Tuning a nanobody against a bacterial DUF4160 protein

The target is a bacterial DUF4160 domain-containing protein: MPTILKKGGYRFLFYSNEGFEPCHIHVIGQGGEAKFWIPSCQLVWSYNLNANQLKQILGIIKGNKQFFKEKWDEYFHRRTN

The starting nanobody, numbered sequentially along its chain: QVQLQESGGGLVQPGGSLRLSCAASGSISGHYEIGWYRQAPGKQREPVAISYTEDIAIYAEPVKGRFTISRDNAQNKVYLQMNSLKPEDTAVYYCWLRRFFGGDSSWGQGTQVTVSS

Structure prediction before any mutation:
């Protein structure tokens, strides 16, 4: 799974997708994981991350949502075969 | 390693209903991504429904309004209620889940659903 961004002690990445899920980003760090929809930045789920950690993550996602959307389209549209 | 076993497949007439069950060997409570895929003869395996939490799920467009995914975390089961079945729903249906931290997907062995007069 490619890392799309590293920031604030977190890795932001895509898992494999079969063209079904809406655009999203997975975040791993500090012993936890979360998933957010893009571009809405809505939390889908989180594991082992407290409110302050999620607030920091959300700030990073909001600042990079266009970048994540562009990388999502590049990564998954190339797999339309 | 979580193991998945489907049940509830069978032969049904168009317009009928079936309820698929998937039993997991480990806990599914919390934040697992759990769902159903299907593979029709001569086609690639495709997603049908994914449950993220008890409150959040998504559905493939051909099944929206007809299929409902649900969880029973106490029994470590996930279900697919399939209503208004059509011949094009004929496929092997697979239970699927993904683990945390870049974890691998787990697949069941599949259960056949045949919708035919």
């Amino acid at each position: 799974m490619p890392t799309i961004l590293k920031k604030g002690g977190y890795r932001f990445l895509f898992y494999s997708n079969e063209g079904f899920e809406p655009c999203h980003i997975h975040v791993i760090g500090q012993g936890g994981e979360a998933k957010f929809w893009i571009p809405s930045c809505q939390l889908v789920w989180s594991y082992n991350l407290n409110a302050n950690q999620l607030k920091q993550i959300l700030g990073i996602i909001k600042g990079n949502k266009q970048f994540f959307k562009e990388k999502w389209d590049e990564y998954f549209h190339r797999r339309t075969n | 390693q979580v193991q998945l076993q489907e049940s509830g497949g069978g032969l049904v007439q168009p317009g009928g209903s079936l309820r698929l069950s998937c039993a997991a060997s480990g806990s599914i409570s919390g934040h697992y991504e759990i769902g159903w895929y299907r593979q029709a003869p001569g086609k690639q395996r495709e997603p049908v429904a994914i449950s993220y939490t008890e409150d959040i799920a998504i559905y493939a467009e051909p099944v929206k309004g007809r299929f409902t995914i649900s969880r029973d975390n106490a029994q470590n089961k996930v279900y697919l209620q399939m209503n208004s079945l059509k011949p094009e729903d004929t496929a092997v249906y697979y239970c699927w889940l993904r683990r945390f931290f870049g974890g691998d997907s787990s697949w069941g062995q599949g259960t056949q659903v045949t919708v035919s007069s």

Every structure and every effect on binding described here is a computed prediction, not a measurement.

Is the nanobody a worse binder after T53D/F101W? Yes, it is predicted to bind far worse, so the starting design stays. In the binder's CDR3, F101 lies against the target's I28, G31, G32, E33 and Y47, with a backbone hydrogen bond to that E33. The bulkier tryptophan keeps only G31, G32 and Y47. In CDR2, aspartate loses threonine's faint touch on target V44. Either swap could be responsible.

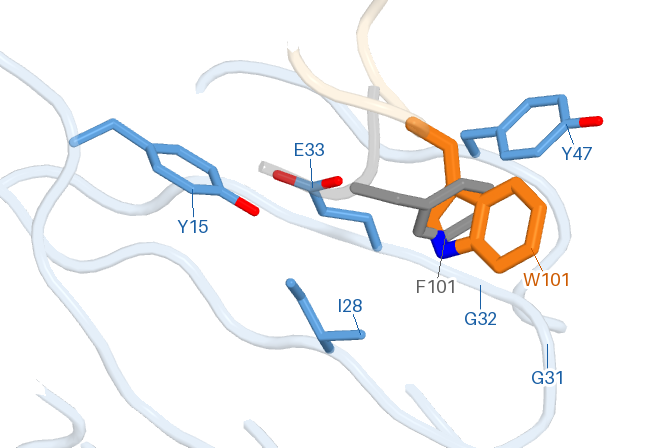
F101W beside target Y15, I28, G31, G32, E33 and Y47, with the old side chain gray, the new one orange and the target blue. Each close-up shows one of several predicted models, with close polar atoms joined by dashes; the text follows the consensus of the predictions, so the two can differ.

Would Y52L/F101G leave the nanobody binding any differently? Yes, more strongly in the prediction, and this becomes the best design so far. Leucine in CDR2 gives up tyrosine's contacts with target E21 and W45 but keeps the hydrophobic pair W37 and V44. G101 retains the backbone bond to target E33 without a side chain. Meanwhile, the binder's framework Y37 gains a hydrogen bond to target N17, and its T53 settles against target W45. The smaller residues may let the binder seat better, though their effects cannot be separated.

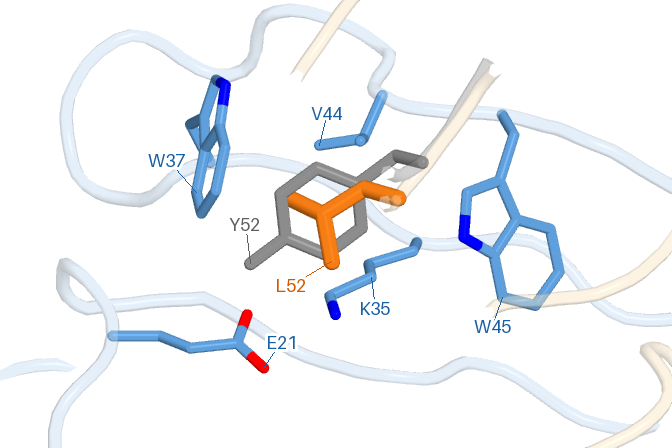
Y52L with target E21, K35, W37, V44 and W45.

Is it true that G102R would leave binding unaffected? No, predicted binding rises, and the swap is kept. Glycine at this CDR3 position only grazes target E33, and arginine grazes E33 and Y15. A positive charge near the glutamate might help, but the contacts do not explain the gain.

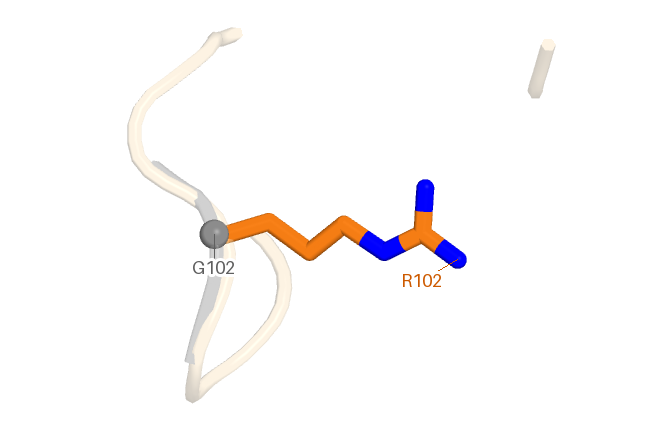
G102R, with no target residue close enough to draw.

Is complex formation favored or disfavored by R98K? Strongly disfavored, the model says, so arginine stays. R98 in CDR3 rests on target Y15 and forms a salt bridge with target E18. Lysine loses the bridge and hardly reaches Y15, while binder Y37 loses its bond to the backbone of target N17. Since the charge is unchanged, arginine's reach and flat tip probably matter.

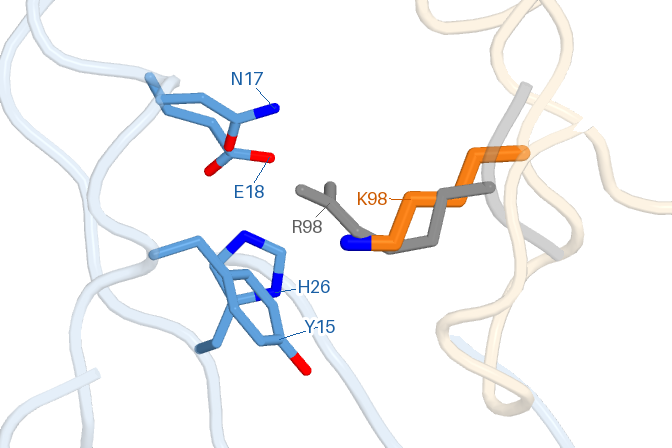
R98K with target Y15, N17, E18 and H26.

Does A57T/F100Y make a worse binder than the best design so far? No, it is predicted to bind better, and both swaps carry forward. Position 57 in CDR2 makes no lasting contact as either residue. In CDR3, tyrosine lies against target W45 and Y47 just as phenylalanine does, so no new contact accounts for the improvement.

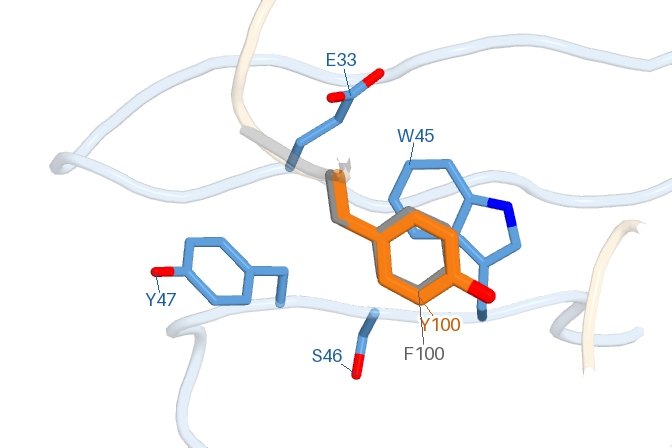
F100Y with target E33, W45, S46 and Y47.

Would going back with Y100F change binding? Yes, the modelled binding is weaker, so tyrosine stays. Both rings meet target W45 and Y47. With T57 still in place, this round isolates a benefit from tyrosine's hydroxyl, although no steady hydrogen bond explains it.

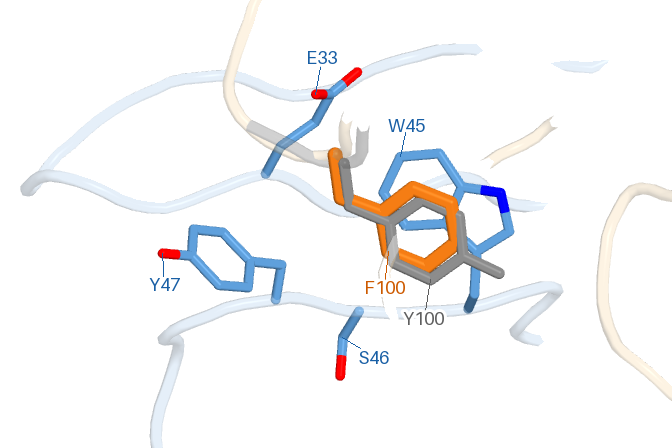
Y100F with target E33, W45, S46 and Y47.

Is binding indifferent to L52E? No, predicted binding drops sharply, and leucine stays. Glutamate gains a salt bridge with target K35 and still touches V44, but it loses W37 and sits near the like charge of target E21. Binder Y37 also loses its bond to the target N17 backbone. The new bridge apparently cannot pay for putting a charge on this hydrophobic patch.

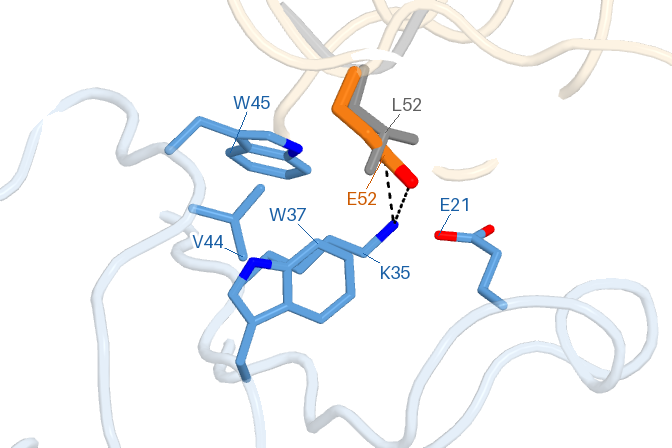
L52E with target E21, K35, W37, V44 and W45.

Does Y100M favor or disfavor the complex? It disfavors it in the prediction, and is dropped. Methionine reaches target W45 and Y47 too, but a flexible chain probably fits these aromatic residues less well than tyrosine's flat, hydroxyl-bearing ring.

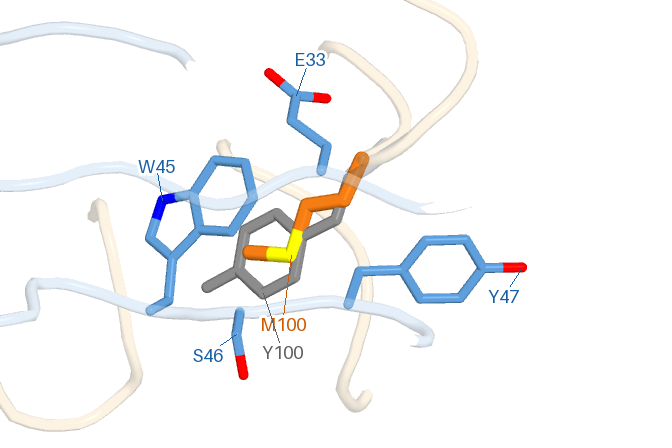
Y100M with target E33, W45, S46 and Y47.

Is the binder worse off after L52Y/Y100N? Yes, far worse by prediction, and neither swap is kept. The model cannot place it with confidence, so there are no new contacts to read. The pair replaces the leucine on target W37 and V44 and removes the ring on W45 and Y47, and the blame cannot be divided.

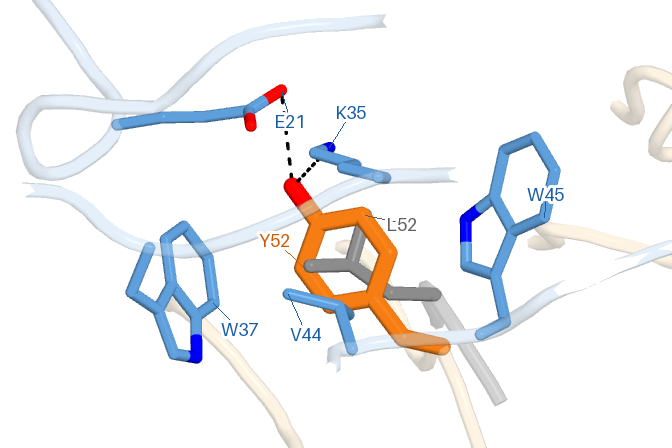
L52Y with target E21, K35, W37, V44 and W45.

Would the nanobody bind differently with E33D/G103V? Yes, it is expected to bind much more weakly, and both are discarded. The binder's E33, in CDR1, forms a salt bridge with target K35 and both packs against and hydrogen-bonds to W45. Of these, the shorter aspartate keeps only the hydrogen bond. Valine in CDR3 adds packing on target M1 and Y15, where glycine merely brushes Y15, but binder L52 loses target V44 and binder I58 loses P22. The missing bridge is one plausible cause.

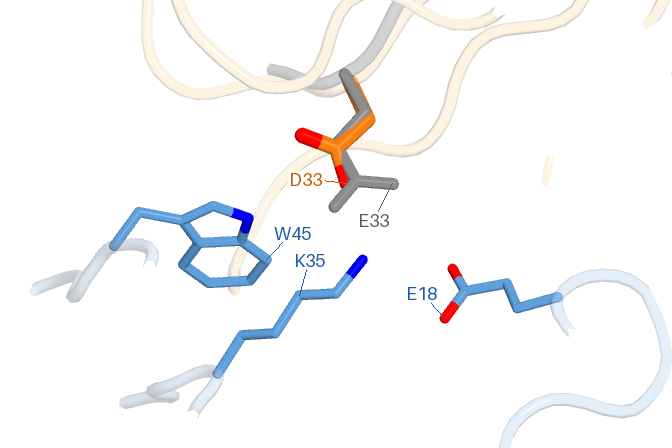
E33D with target E18, K35 and W45.

Would T53A/R98F leave binding untouched? No, predicted binding falls steeply, and the pair is rejected. The swaps remove the threonine on target W45 and the arginine on target Y15. Phenylalanine might seem a natural partner for Y15, but no reliable bound arrangement emerges, and neither swap can be singled out.

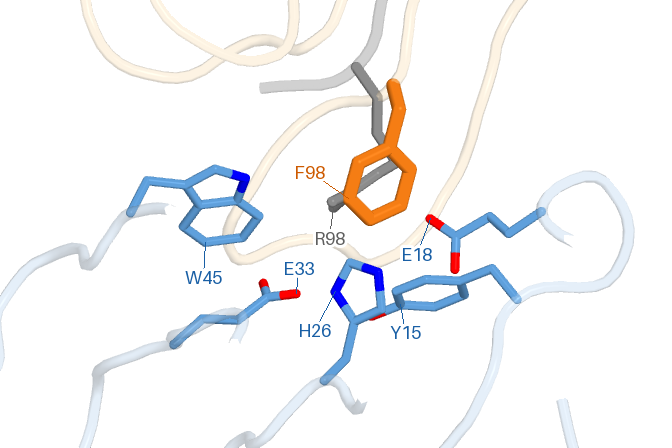
R98F with target Y15, E18, H26, E33 and W45.

Is the complex favored or disfavored by E33I/I58W? Heavily disfavored in the model, so neither survives. Isoleucine at 33 still touches target W45 but cannot make the hydrogen bond or the bridge to K35. I58 in CDR2 rests on the target's F20, E21 and P22 loop, whereas tryptophan ends up on V44 and W45, bonded to the V44 backbone. The whole binder sits differently, suggesting that the pair is a poor fit for the earlier arrangement.

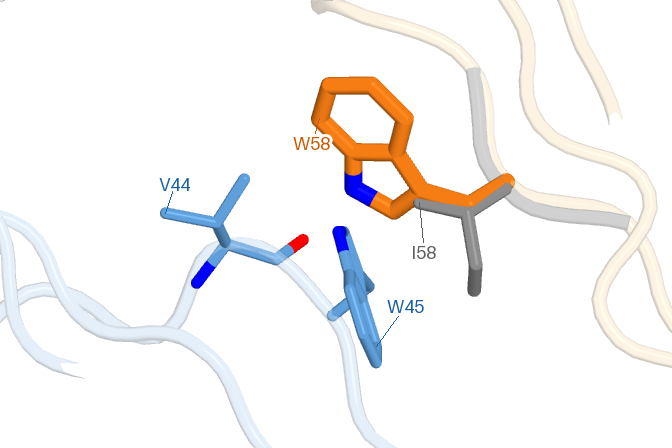
I58W with target V44 and W45, the old binder laid onto the new pose.

Is the nanobody a poorer binder with Y100H/G101L? Yes, it is predicted to be much poorer, and both are set aside. Histidine still meets target W45 and Y47. Leucine keeps the backbone bond to target E33 and adds packing on G31, G32, E33 and Y47, while binder I58 loses target P22. Added contact is no guarantee of a gain, though the smaller, more polar ring at 100 could equally be the problem.

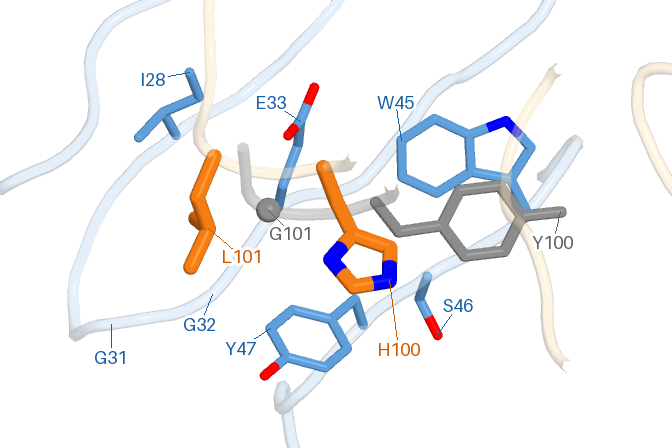
Y100H/G101L with target I28, G31, G32, E33, W45, S46 and Y47.

Would H31W/W96S alter binding? Yes, computed binding is far weaker, so neither is kept. H31 in CDR1 leans on target Y47, a contact tryptophan fails to hold. W96 in CDR3 only skims target N17, yet with serine there, binder Y37 loses both hydrogen bonds to N17. W96 may support Y37, but the paired swap cannot establish that.

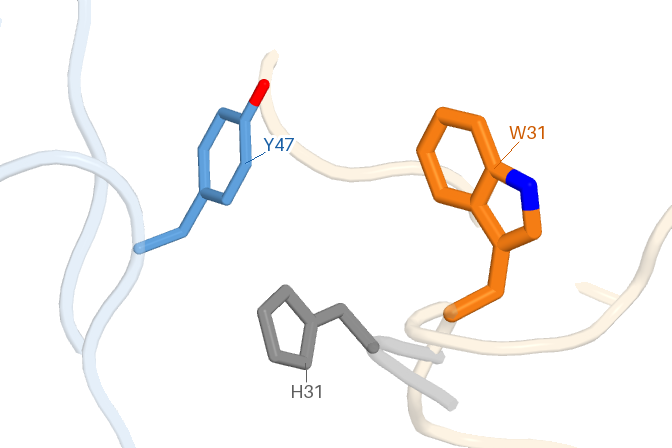
H31W with target Y47.

Is it true that L52H/I58V makes no difference? No, predicted binding drops a long way, and the pair is dropped. Histidine trades leucine's packing on target W37 and V44 for hydrogen bonds to E21 and K35. Valine keeps target F20 and E21 but exchanges P22 for W37, and binder Y37 loses its bond to the target N17 backbone. As with glutamate, polar contacts at 52 seem a poor substitute for hydrophobic ones, although valine may share the blame.

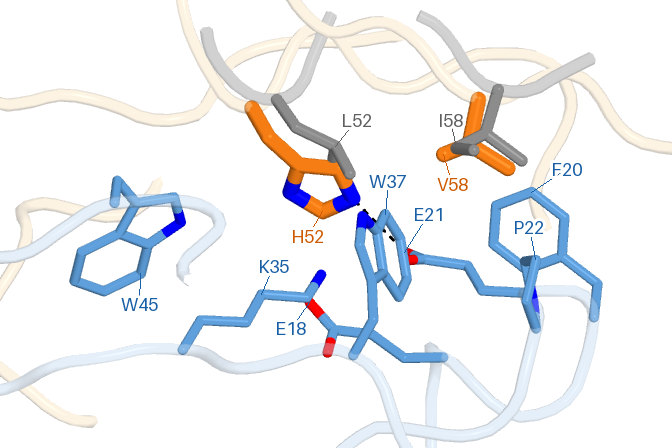
L52H/I58V with target E18, F20, E21, P22, K35, W37 and W45.

Does R98S/G103K favor or disfavor complex formation? It is predicted to disfavor it, so the best design so far stands. Serine loses arginine's contact with target Y15, and lysine at 103 finds no steady partner. Binder Y37 loses both bonds to target N17, and binder E33 no longer packs on target W45. Adding a positive charge at 103 does not appear to make up for R98.

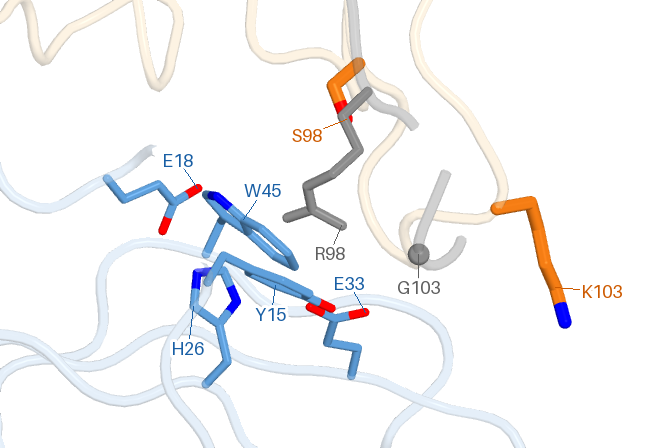
R98S/G103K with target Y15, E18, H26, E33 and W45.

Is the binder worse after E33L? Yes, it is predicted to bind far worse, with no trustworthy placement on the target, and glutamate stays. Leucine would remove a negative charge from near target E18 and E21, but it can neither pair with K35 nor hydrogen-bond to W45. This single swap suggests that those bonds outweigh the repulsion.

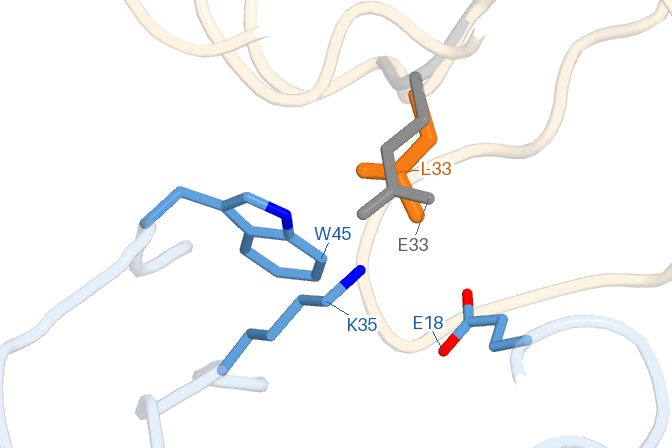
E33L with target E18, K35 and W45, the variant laid onto the earlier design's pose.

The best design overall carries Y52L/A57T/F100Y/F101G/G102R and is predicted to bind far better than the start, with a confidently modelled interface.

Its sequence is: QVQLQESGGGLVQPGGSLRLSCAASGSISGHYEIGWYRQAPGKQREPVAISLTEDITIYAEPVKGRFTISRDNAQNKVYLQMNSLKPEDTAVYYCWLRRYGRGDSSWGQGTQVTVSS

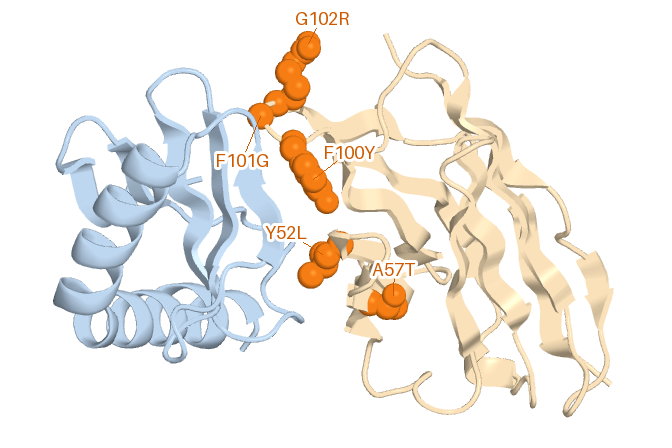
The final complex, with the target pale blue, the binder pale orange and side chains that differ from the start as orange spheres.

So what does this target want? The predictions favor glutamate at binder position 33, reaching target K35 and W45, arginine at 98 against target Y15, and tyrosine at 100 on target W45 and Y47. They favor a compact hydrophobic leucine at 52 on target W37 and V44, and arginine over glycine at 102, for unclear reasons. Glycine suffices at 101, where the backbone bonds to target E33.

Around this core, binder P47, I50 and I58 cover target F20, binder T53 and H31 rest on target W45 and Y47 respectively, and binder Y37 hydrogen-bonds to target N17, though none of these is tested alone. The predictions argue against a negative charge at 52, against losing the acid at 33, and against even the conservative R98K and Y100F. Less certainly, since the evidence comes from paired swaps, they also discourage a shorter acid at 33 and bulky side chains at 58 and 101.